The target was glutaredoxin from Alteromonadales.

Target sequence: MDIMSEIEEHINNNAVIIFMKGTPEQPRCGFSATAVKALIACGETFSFIDILANPEIRAALPAYGDWPTFPQVWANGELIGGGDIVNELNQSGELKEIILEALKSAQIKNVLVDPAQIKQ

Starting antibody Fv, with each chain numbered sequentially: VH: DVQLVESGGGLVQPGGSRKLSCAASGFTFSNYGMHWVRQAPEKGLEWVAYIRHVLAKKYYADTVKGRFTISRDNPKNTLFLQMTSLRSEDTAMYYCARKERHRKYFIDILDVWGAGTTVTVSS VL: DIQLTQSPASLAVSLGQRVTISCRASESVGRYGRYYLQWYQQKPGQPPKLLIYAASNLESGVPARFSGSGSGTDFSLNIHPVEEDDIAMYFCQQHSKYPLTFGGGTKLEIK

Nothing was measured experimentally; all structures and binding effects are computational predictions.

## Round 1: VH K57N + VL Y32W

VH K57, in CDR-H2, formed a salt bridge with target E8. VL Y32, in CDR-L1, hydrogen-bonded to target E78 and lay against E78, I80 and I98. In terms of predicted binding, VH K57N + VL Y32W was a large step backward from the starting design, which remained the incumbent. The variant could not be placed reliably on the target. Either the lost charge or the bulkier ring could have been responsible.

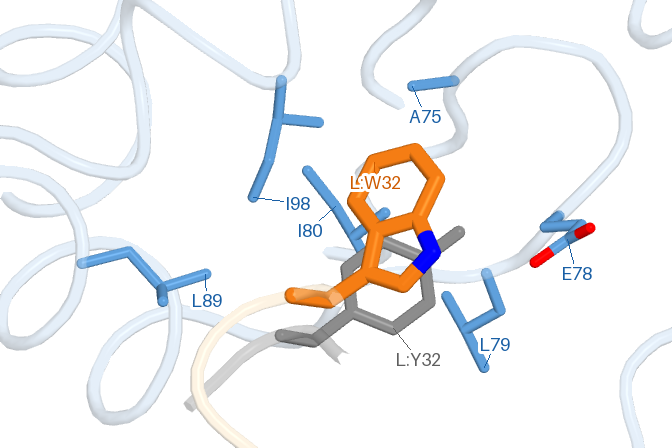
VL Y32W, with the old side chain in gray, the new one in orange, and target residues including E78, I80 and I98 in blue. These views use one predicted model apiece and draw its polar contacts as dashes; the text follows the consensus of the predictions, so the two can differ.

## Round 2: VL Y32F

This replacement kept the ring that rested on target I80 and I98 but removed the hydroxyl available to E78. The binding outlook for VL Y32F was likely negative, and the incumbent stayed. No dependable pose emerged, though the loss suggested that the hydrogen bond was useful in this background.

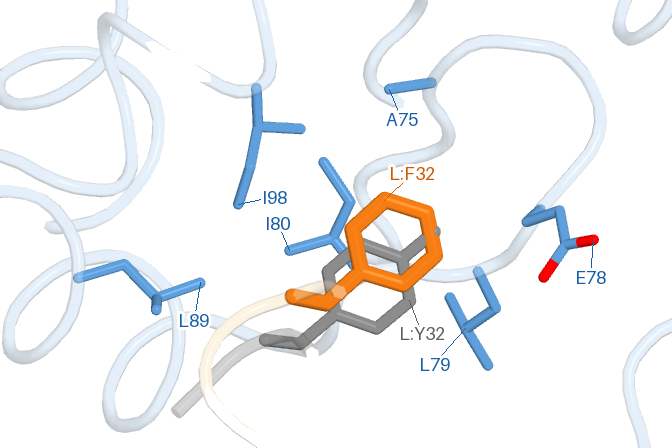
VL Y32F beside target E78, L79, I80 and I98.

## Round 3: VH L55Y

VH L55, in CDR-H2, sat against helical target residues M4 and E8. Introduced into the incumbent, VH L55Y produced a large loss in predicted binding and was dropped. The modelled complex was too uncertain to interpret, but tyrosine may have been too long and rigid for the space leucine occupied.

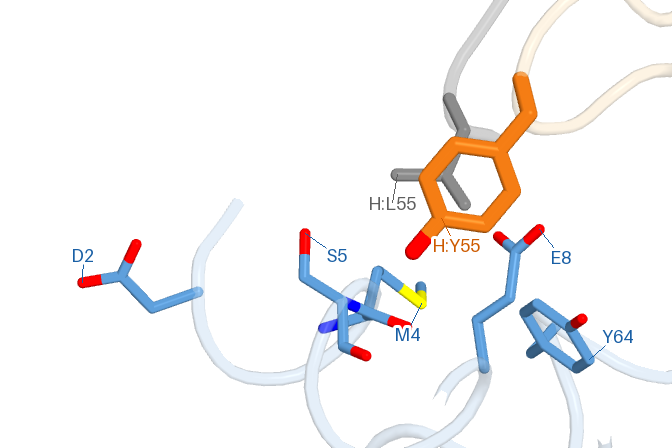
VH L55Y near target M4, S5, E8 and Y64.

## Round 4: VL G33D

VL G33, in CDR-L1, only grazed target L89 and E94. When VL G33D was made, computed binding went down sharply, so glycine stayed. There was no trustworthy pose, although repulsion between the new carboxylate and target E94 was a plausible cause.

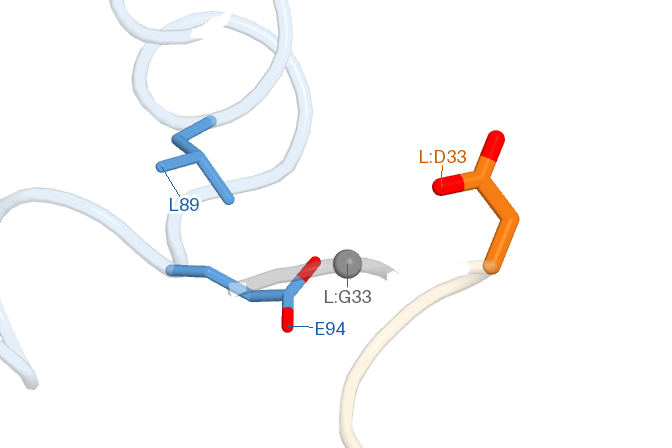
VL G33D laid onto the earlier design's pose, with target L89 and E94.

## Round 5: VL G33A

The same glycine, at the fringe of target L89 and E94, received a methyl group. For predicted binding, VL G33A was neither a gain nor a loss, and the incumbent was retained. Alanine made the same glancing contacts, while elsewhere VH R52 lost its salt bridge to target E8. Glycine itself therefore seemed dispensable, pointing to aspartate's charge or size as the earlier problem.

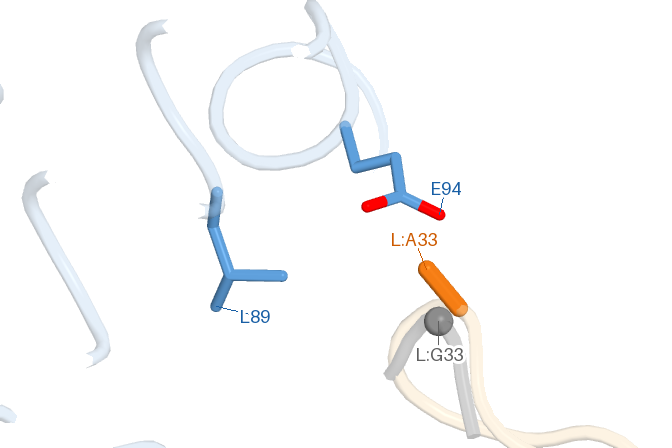
VL G33A near target L89 and E94, with the old binder laid onto the new pose.

## Round 6: VL Y32N

Here a small amide replaced the tyrosine that hydrogen-bonded to target E78 and covered I80 and I98. The predicted outlook for VL Y32N was strongly negative, and it was discarded. No binding mode could be assigned with confidence. Since phenylalanine had cost less, the ring's cover of the isoleucines probably mattered beyond the hydrogen bond.

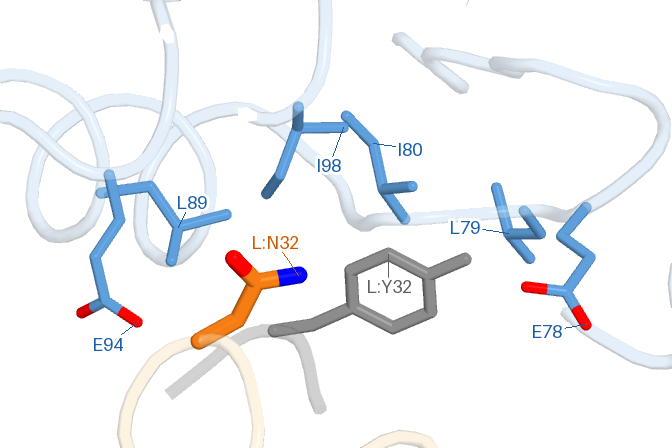
VL Y32N laid onto the earlier design's pose, near target E78, I80 and I98.

## Round 7: VH F106N + VL Y32F

VH F106, in CDR-H3, nestled against target W67, L79, G81 and I85, while VL Y32 still engaged target E78, I80 and I98. Together, VH F106N + VL Y32F produced a gain in predicted binding and gave a new incumbent.

VH N106 kept contact with target W67 and hydrogen-bonded to the backbone of L79 and I80. VL F32 leaned on target E78 and I98, and VH R103 now met target P68. Asparagine's amide probably satisfied exposed backbone groups on the target strand, which a phenyl ring cannot do. Because VL Y32F alone had been unfavorable, the gain seemed to depend on VH F106N, though whether it would suffice alone was not tested.

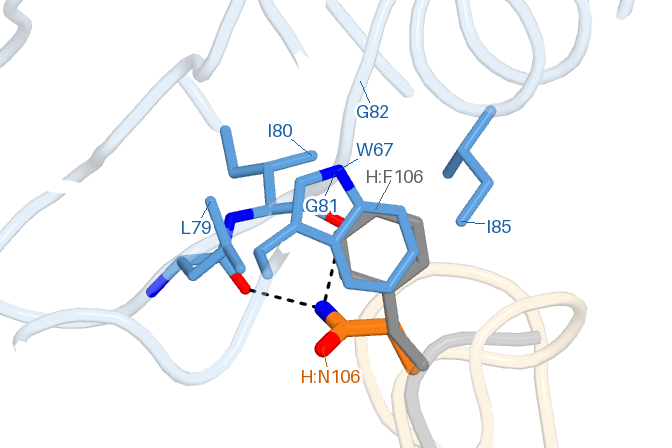
VH F106N among target W67, L79, I80, G81 and I85.

## Round 8: VH R103E + VL S96D

VH R103 lay against target P68, whereas VL S96, in CDR-L3, had no consistent partner. With VH R103E + VL S96D, predicted binding fell steeply, and neither replacement was kept. The variant's placement was uncertain. Both changes made the binder more negative, which probably suited this acidic surface poorly, but their effects could not be separated.

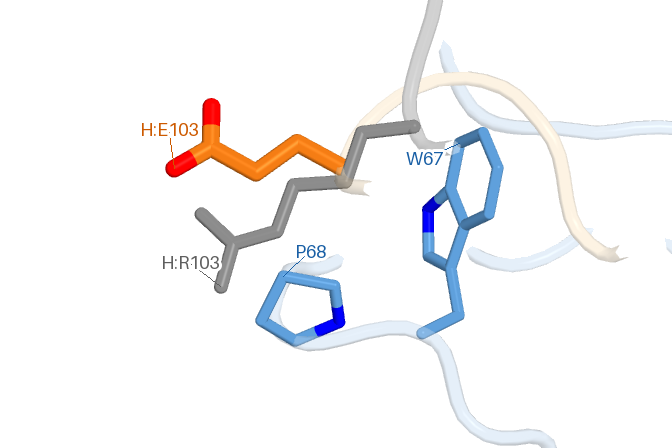
VH R103E beside target W67 and P68.

## Round 9: VL R31K

VL R31, in CDR-L1, formed a salt bridge with target E78. In terms of modelled binding, VL R31K was an improvement over the incumbent and was carried forward. Lysine preserved the salt bridge and also lay along E78, while VL F32 picked up target L79. The slimmer cation may have let the loop settle closer to the strand.

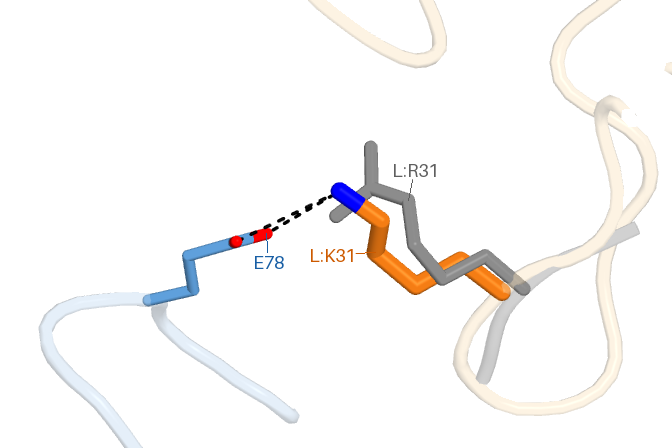
VL R31K beside target E78.

## Round 10: VH R52E + VL G33Y

VH R52, in CDR-H2, paired with target E8 and hydrogen-bonded to the Y64 backbone; VL G33 merely brushed target L89 and E94. The computed outlook for VH R52E + VL G33Y was decidedly negative, a large loss that left the incumbent in place.

VH E52 made no lasting contact, and VH H53 lost its hydrogen bond to the target A63 backbone. VL Y33 did reach target E94 and I98 and hydrogen-bonded to E97, while VL F32 gained target A75. The charge reversal near E8 may have outweighed these additions, although neither replacement was tried alone.

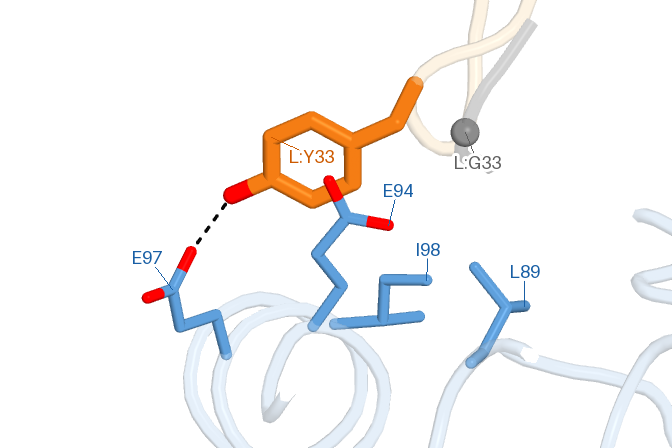
VL G33Y with target L89, E94, E97 and I98.

## Round 11: VL F32M

In the incumbent, VL F32 covered target E78, L79, I80 and I98. Introducing VL F32M produced a large loss in expected binding, so phenylalanine stayed. Methionine retained those contacts except L79. Elsewhere, VL K31 no longer lay along target E78, VH R52 lost its bond to the target Y64 backbone, and VH E100 approached the like-charged target D66. A flat, rigid ring at this position may have helped orient the whole Fv.

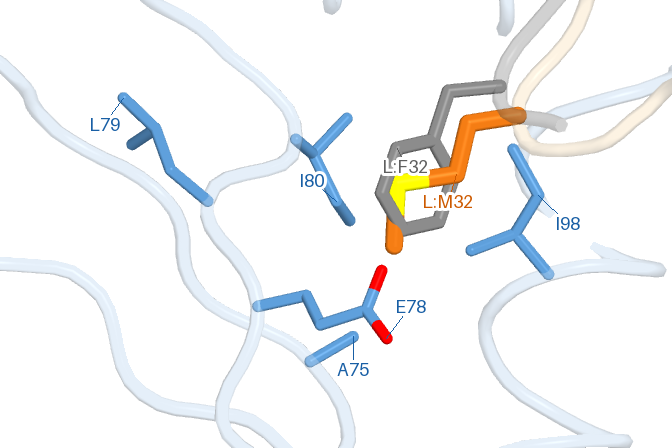
VL F32M with target A75, E78, L79, I80 and I98.

## Round 12: VH R103F + VL R34V

VH R103 rested on target P68, and VL R34, in CDR-L1, formed a salt bridge with target E88. When VH R103F + VL R34V was made, predicted binding dropped sharply, and the pair was set aside. No convincing pose was found. Exchanging both arginines for hydrophobic residues ruled out that salt bridge and probably weakened the attraction to the acidic target.

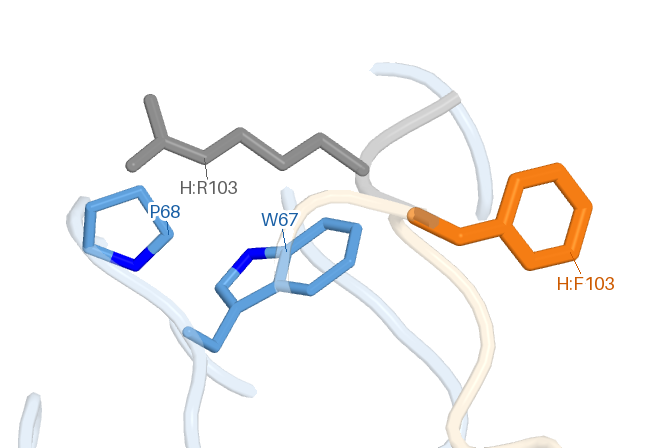
VH R103F laid onto the earlier design's pose, with target W67 and P68.

## Round 13: VH K57H + VL G30R

VH K57 was salt-bridged to target E8, while VL G30, in CDR-L1, had no persistent contact. For predicted binding, VH K57H + VL G30R was a step forward, and the variant became the incumbent.

VH H57 hydrogen-bonded to target E8 and rested against it, and VL R30 formed a salt bridge with target E94. VH L55 gained target S5, although VL K31 lost its close packing with target E78. The pair plausibly worked by recruiting another carboxylate while keeping E8 engaged, but neither replacement could be credited alone.

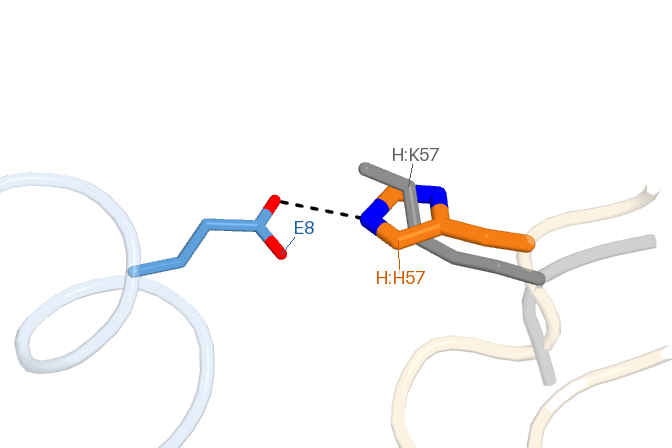
VH K57H beside target E8.

## Round 14: VH R103Q + VH N106R

VH R103 touched target P68, and VH N106 contacted target W67 and the backbone of L79 and I80. The modelled outlook for VH R103Q + VH N106R was strongly negative, and the incumbent stood.

The pose shifted, and neither new side chain held on to the target. VH R101 traded its hydrogen bond to the target G65 backbone for a salt bridge with D66, which VH H102 also engaged, while VL R34 lost target E88. Arginine was perhaps too long for asparagine's site, though losing VH R103 may also have contributed.

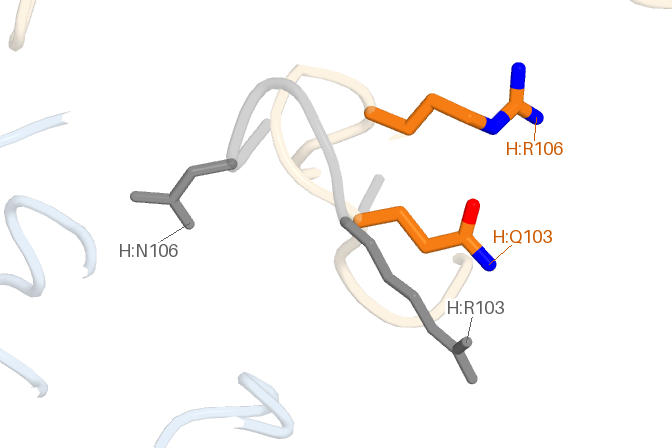
VH N106R and VH R103Q, with the old binder laid onto the new pose and no target residue close enough to be drawn.

## The resulting design

The best design came from round 13. It carried VH K57H + VH F106N + VL G30R + VL R31K + VL Y32F and was predicted to bind far better than the start, with a confidently modelled interface.

Final sequence: VH: DVQLVESGGGLVQPGGSRKLSCAASGFTFSNYGMHWVRQAPEKGLEWVAYIRHVLAHKYYADTVKGRFTISRDNPKNTLFLQMTSLRSEDTAMYYCARKERHRKYNIDILDVWGAGTTVTVSS VL: DIQLTQSPASLAVSLGQRVTISCRASESVRKFGRYYLQWYQQKPGQPPKLLIYAASNLESGVPARFSGSGSGTDFSLNIHPVEEDDIAMYFCQQHSKYPLTFGGGTKLEIK

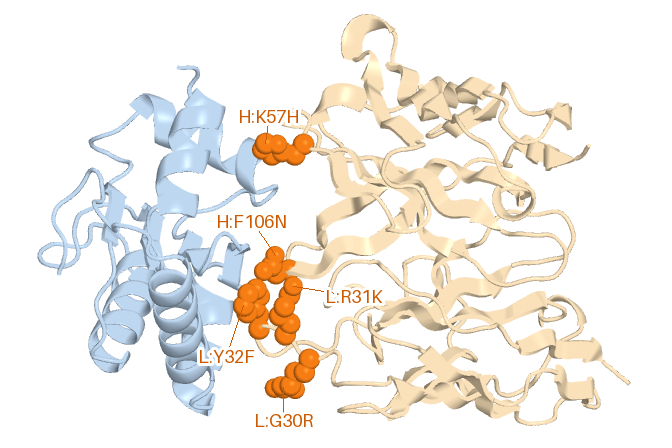
The whole final complex, with the target in pale blue, the binder in pale orange, and side chains that differ from the start as orange spheres.

## What the target wanted

The predictions favored cations facing the target's carboxylates: VH R52 at E8, VH K99 at D66, and VL R30, K31 and R34 at E94, E78 and E88, respectively. At VH 57, a hydrogen-bonding histidine served in place of lysine, at least alongside VL R30.

Along the target strand, they favored a short amide at VH 106 to bond with the L79 and I80 backbone, and a six-membered aromatic ring at VL 32 over target I80 and I98. Aliphatic VH V54 and L55 covered target M4, VH R103 rested on target P68, and VH H53, R52 and R101 held the target backbone from A63 to G65.

They disfavored a nonaromatic residue at VL 32, tyrosine at VH 55, and every variant that added an acidic side chain or removed VH R103, although the evidence on those last two points came largely from paired replacements.